This site poses a mixed chemical problem: nonpolar side chains that favor burial lie among lysines, arginine and glutamates that need water or a polar partner. The target is an HTH arsR-type domain-containing protein from the Microgenomates group, and the binder is a nanobody. All structures and outcomes here are computed, and none has been measured.

Target sequence: MSFFLKILSEENRLRLLKELSKKENCVCDLVKSTKLSQSLISHHIADLKDFGLIKGREVGPRTYYSLTRKGQKVVQILGEVEV

Starting nanobody: QVQLVESGGGLVQAGGSLRLSCAVSGRVSDKYIFGWFRQAPGKEREFVAGILPAFGIIYVADSAKGRFTISRDNAKNSVYLQMDSLKPEDTALYYCAARDLESDGPIILGGAYAYWGQGTQVTVSS

Predicted starting complex, target first:
């Protein structure tokens, strides 16, 4: 993977975390707010869940994601830098 | 009890590349955050790049964005800084540092890092 593409991938993960720090989001909300593809968002969401940074809440056919306490700490650590 | 030893510094022409290594020894949790900092003569120490390996997150300072890559080698318990397209203004003493996730302060704050290496000199000639 090229150096530039790797940096963009990590920035997208940071963007998703910042959106989730504002409010609970389903994937559809994140598509609208970030303009990233659903497949890319779903991939990052799966990773963020596995890392323990977000949790899901089932509401009918949708899952809404929010930050865990650990996820909130990570966002705080990264919040002084611009993305 | 974490010990950090940098290597890979040296003299390189502008436009060239260097790869810095930070050998990590002692008992380090996967929850530790690693950072590279640099200090040029007469300037304050500044953050260059950081990695949160347990979360698959990297962060690169604007001055290094697009040119530097931070990574971790699980097999060698090492952190690397790949520096490409080097400029004379990149000349500095480069430090590897480590912090706990529970330390207060942003990733760029040197005071949040409890463990530091000795530094490795990078000199970029025009």
């Amino acid at each position: 993977m090229s150096f530039f593409l790797k940096i963009l991938s990590e920035e997208n993960r940071l963007r998703l975390l910042k959106e989730l720090s504002k409010k609970e989001n389903c994937v559809c909300d994140l598509v609208k707010s970030t303009k990233l593809s659903q497949s890319l968002i779903s991939h990052h969401i799966a990773d963020l869940k596995d890392f323990g940074l977000i949790k899901g809440r089932e509401v009918g056919p949708r899952t809404y994601y929010s930050l865990t306490r650990k996820g909130q700490k990570v966002v705080q650590i990264l919040g002084e830098v611009e993305v | 009890q974490v010990q950090l030893v940098e290597s890979g510094g040296g003299l390189v022409q502008a436009g060239g590349s260097l790869r810095l290594s930070c050998a990590v020894s002692g008992r380090v949790s996967d929850k530790y955050i690693f950072g590279w900092f640099r200090q040029a003569p007469g300037k304050e120490r500044e953050f260059v790049a950081g990695i949160l390996p347990a979360f698959g997150i990297i962060y690169v300072a604007d001055s290094a964005k697009g040119r530097f890559t931070i990574s971790r080698d699980n097999a060698k318990n090492s952190v690397y800084l790949q520096m490409d397209s080097l400029k004379p203004e990149d000349t500095a003493l480069y430090y590897c540092a480590a912090r706990d996730l529970e330390s207060d302060g942003p990733i760029i704050l040197g005071g949040a890092y409890a463990y530091w290496g000795q530094g490795t000199q990078v000199t970029v000639s025009s």

Numbering is sequential along each chain, rather than by an antibody scheme. Mutations are always in the nanobody, and each mutant is compared with the parent sequence, the best design so far.

## Mutant 1

What do I57L, D104N and P106R do together?

Prediction: The mutant ranks lower and is dropped. In the parent, CDR2's I57 rests on target L78, while CDR3's D104 and P106 meet target K73 and E80. The mutant has no reliable pose. Neutral asparagine cannot keep D104's salt bridge, one possible cause.

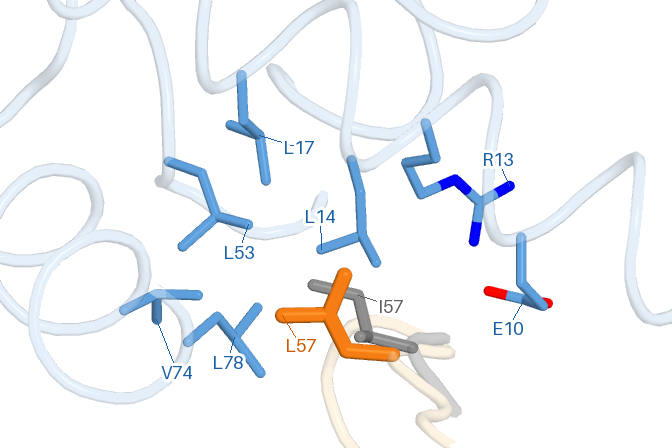
I57L overlaid on the parent's pose near target L14 and L78, with the old side chain gray, the new orange and target residues blue. Each close-up shows one of several predicted models, with close polar atoms joined by dashes; only those that persist from model to model count as bonds in the text.

## Mutant 2

How does the combination G56K, I107L and L109R fare?

Prediction: Computed binding goes up, and this becomes the parent sequence. K56 keeps glycine's backbone hydrogen bond to target R13 and adds contact with target F51. In CDR3, L107 retains a backbone bond to target I77, but packs against target I77 and V81 instead of L78. R109 forms a salt bridge with target E80, where leucine had no stable contact. Binder R99 also reaches target I77.

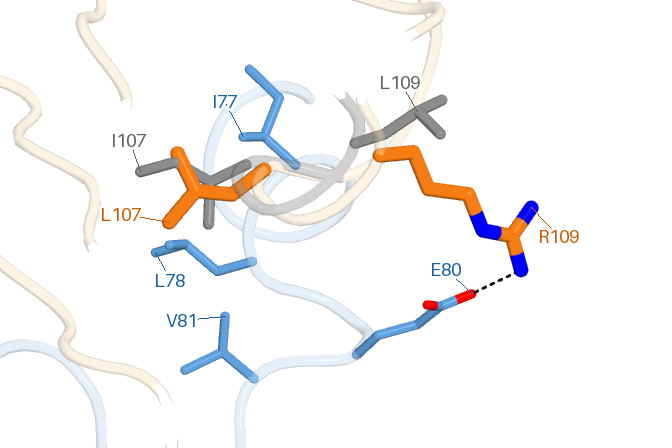
I107L and L109R beside target I77, L78, E80 and V81.

## Mutant 3

What follows from F55R and Y59H in CDR2?

Prediction: The mutant ranks far worse, so the parent stays. F55 normally sits among target F51, L53, K70 and V74, and Y59 lies against target V81. No dependable pose emerges, perhaps because both replacements are more polar and these surfaces are largely nonpolar.

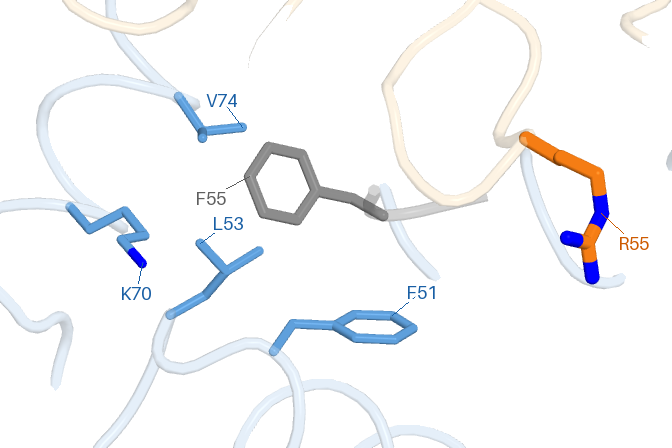
F55R overlaid on the parent's pose among target F51, L53, K70 and V74.

## Mutant 4

How do I108V and R109E affect CDR3?

Prediction: The effect is strongly negative, and neither is kept. Both original residues meet target E80, I108 by packing and R109 by a salt bridge. The mutant cannot be placed reliably. Valine offers less surface, and glutamate may repel that acid.

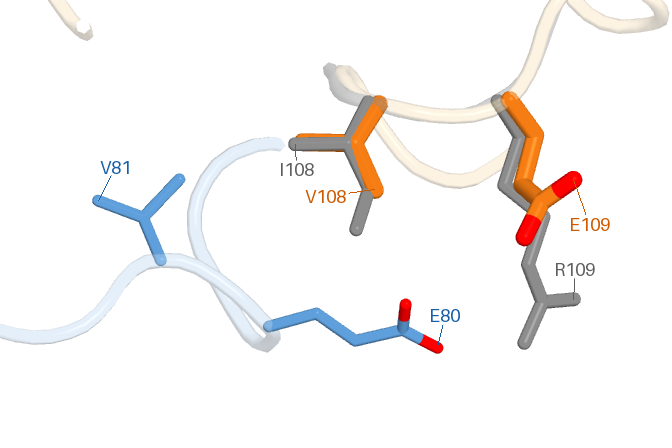
I108V and R109E overlaid on the parent's pose near target E80 and V81.

## Mutant 5

Where do K56R, I57K and I108V lead?

Prediction: Computed binding falls sharply, leaving the parent in place. The altered residues had contacted target R13 and F51, L78, and E80, respectively. The new pose is uncertain. Putting a charge where I57 covered a leucine is a plausible cost.

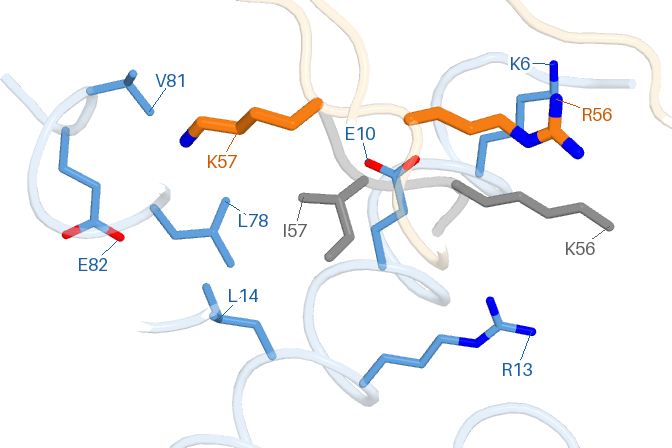
I57K and K56R near target E10, R13, L14 and L78.

## Mutant 6

What happens with the reversions K56G and R109L?

Prediction: This pair is expected to reduce affinity and is discarded. The backbone bond to target R13 survives, but the contact with target F51 and the bridge to target E80 disappear, as does binder R99's contact with target I77. Since L107 remains, at least one of K56 and R109 appears to contribute.

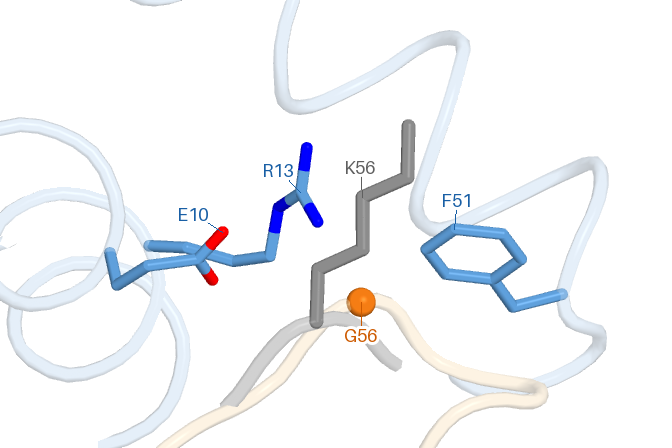
K56G beside target E10, R13 and F51.

## Mutant 7

What is the effect of F55I, D104L and I108L?

Prediction: The mutant ranks much lower and is set aside. It removes the ring beside target F51 and the charge paired with target K73, and reshapes the contact with target E80. With no trustworthy pose, the causes are unclear, though nonpolar character alone evidently does not suffice.

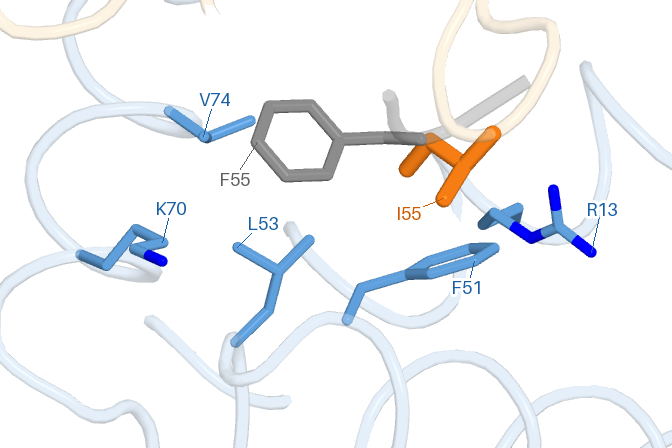
F55I overlaid on the parent's pose near target F51, L53, K70 and V74.

## Mutant 8

How does the interface respond to I33Y and A54M?

Prediction: Computed binding drops steeply, and the parent stands. I33 in CDR1 only grazes target I77, as A54 in CDR2 does target F51. The enlarged side chains yield no clear pose, so light contact may not mean spare room.

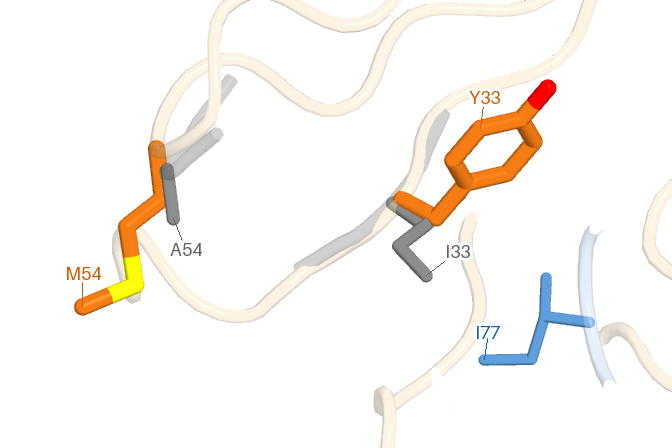
A54M and I33Y overlaid on the parent's pose near target I77.

## Mutant 9

What comes of L101Q with R109K?

Prediction: The mutant ranks far worse and is not retained. CDR3's L101 had lain against target K70 and K73, whose long carbon chains can suit a leucine, and R109 had paired with target E80. The pose is unresolved despite lysine's conserved charge. Glutamine's polarity or the loss of arginine's geometry could be responsible.

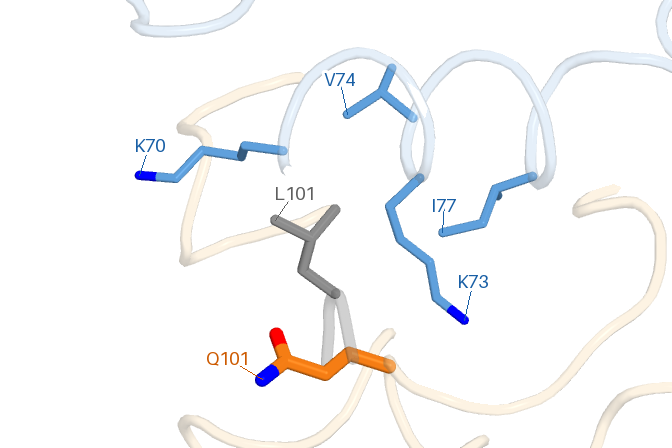
L101Q near target K70, K73, V74 and I77.

## Mutant 10

What do L52D and K56S do in CDR2?

Prediction: They are expected to reduce affinity greatly, and the parent carries on. L52 had brushed target V74 and L78, while K56 met target R13 and F51. No convincing complex results. Aspartate may be costly in these oily surroundings, and serine has little reach.

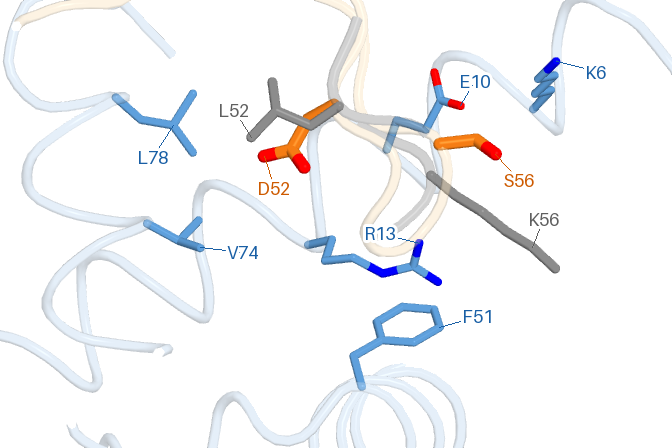
L52D and K56S overlaid on the parent's pose near target R13, F51, V74 and L78.

## Mutant 11

How do S103H and G105A play out in CDR3?

Prediction: The effect is negative, so both are dropped. S103's backbone hydrogen bond to target K73 is lost, and histidine merely skims target I77, as position 105 does before and after. Binder R99 leaves target I77. Binder E102 gains a salt bridge to target K73, apparently too little compensation.

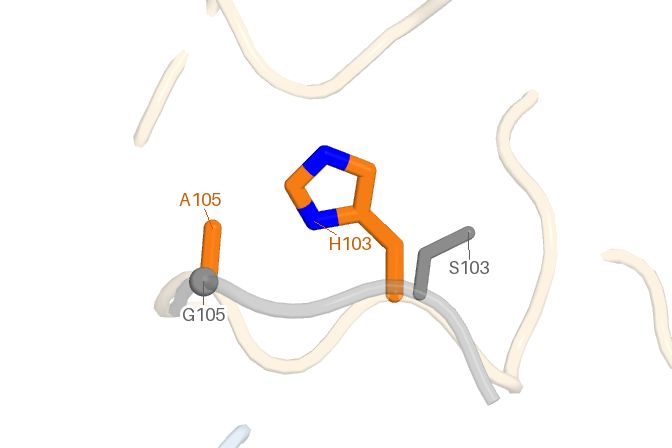
S103H and G105A, with no target residue close enough to draw.

## Mutant 12

What results from I33V and R99H?

Prediction: Computed binding goes down substantially, and the parent is unchanged. Both original residues touch target I77, I33 only lightly. The mutant lacks a credible pose, possibly because shorter side chains leave that isoleucine less covered.

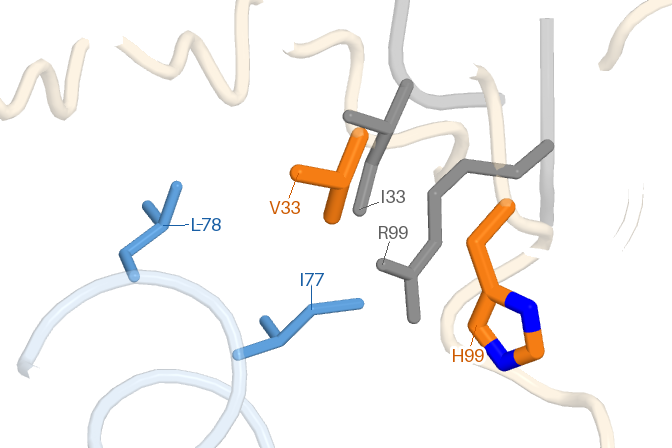
I33V and R99H near target I77 and L78.

## Mutant 13

How does F55L fare alongside D104G?

Prediction: The mutant ranks far lower and is rejected, with no settled pose. Leucine may fit the patch around target F51 and V74 less well than phenylalanine, and glycine cannot form the salt bridge to target K73. Either could matter.

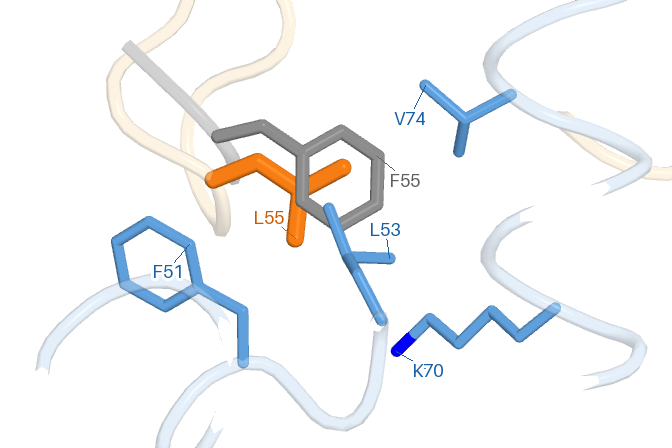
F55L among target F51, L53, K70 and V74.

## Mutant 14

What about F55W, K56E and L101W?

Prediction: The effect is heavily negative, and the parent remains. Bulkier rings replace F55 and L101, which both touched target K70, and the charge is reversed at the position contacting target R13 and F51. Crowding is possible, but the pose is too uncertain to tell.

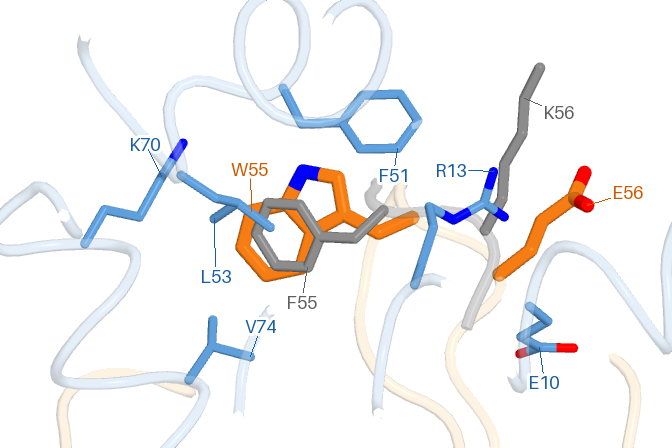
F55W and K56E near target E10, R13, F51 and K70.

## Mutant 15

What changes with K31E and I58T?

Prediction: The mutant ranks far higher and becomes the parent sequence. In CDR1, K31 had no lasting contact, whereas E31 forms a salt bridge with target K70. In CDR2, I58 only packed against target E10, while threonine adds a hydrogen bond. Both give a charged target residue a suitable partner, though their shares cannot be separated.

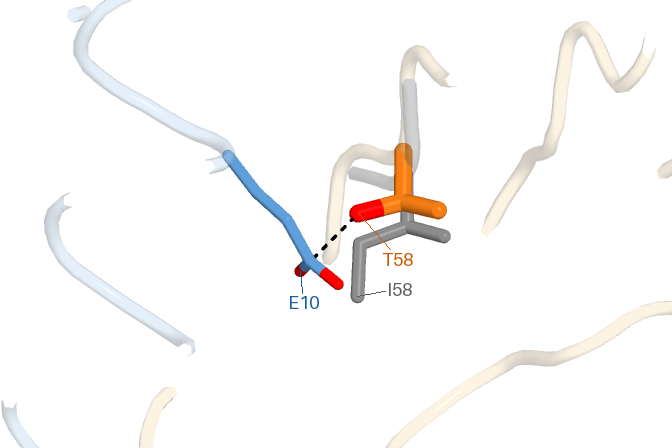
I58T beside target E10.

## Mutant 16

What do P106K and G111E bring to CDR3?

Prediction: They are expected to enhance affinity, and both are kept. K106 maintains proline's contact with target E80 and extends to target G79, without a salt bridge. Position 111 has no persistent target contact before or after, so the contacts explain the gain only partly.

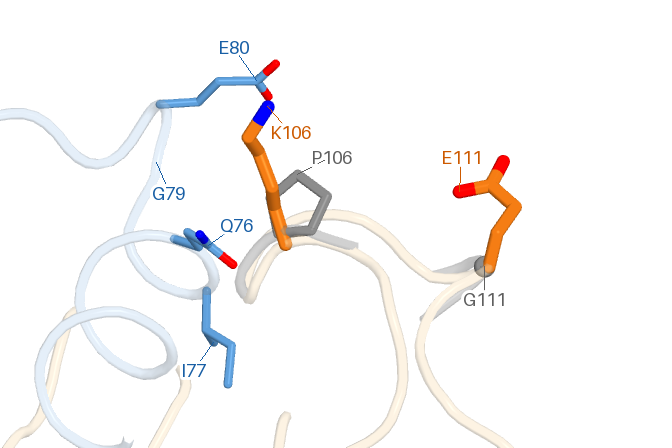
P106K and G111E with target Q76, I77, G79 and E80.

## What this target wants

Mutant 16 is the best design overall, ranking far above the start with a confidently predicted interface. It carries K31E, G56K, I58T, P106K, I107L, L109R and G111E.

Final nanobody: QVQLVESGGGLVQAGGSLRLSCAVSGRVSDEYIFGWFRQAPGKEREFVAGILPAFKITYVADSAKGRFTISRDNAKNSVYLQMDSLKPEDTALYYCAARDLESDGKLIRGEAYAYWGQGTQVTVSS

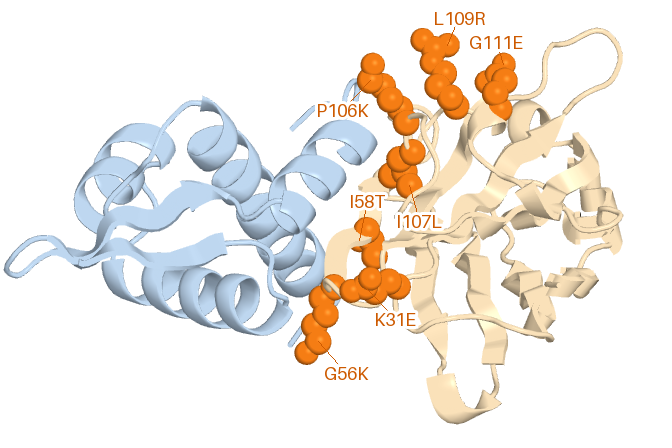
The final complex, with the target pale blue, the binder pale orange and side chains that differ from the start as orange spheres.

The predictions favor a nonpolar center. Binder F55 sits among target F51, L53, K70 and V74, and every mutant replacing it ranks far worse, though always with other mutations present. Binder I57 and Y59 cover target L78 and V81, L101 lies along target K70 and K73, and I33, R99 and L107 surround target I77.

Around that center, they favor matched polar partners: acids at binder 31 and 104 for target K70 and K73, a hydroxyl at 58 for target E10, and arginine at 109, beside I108, for target E80. Lysines at binder 56 and 106 add packing, while backbone bonds from 56, 103 and 107 hold target R13, K73 and I77.

With the caution that no mutation is tested alone, the predictions argue against new charges at binder 52, 55 or 57, extra bulk at 33 and 54, and giving up the salt bridges at 104 and 109.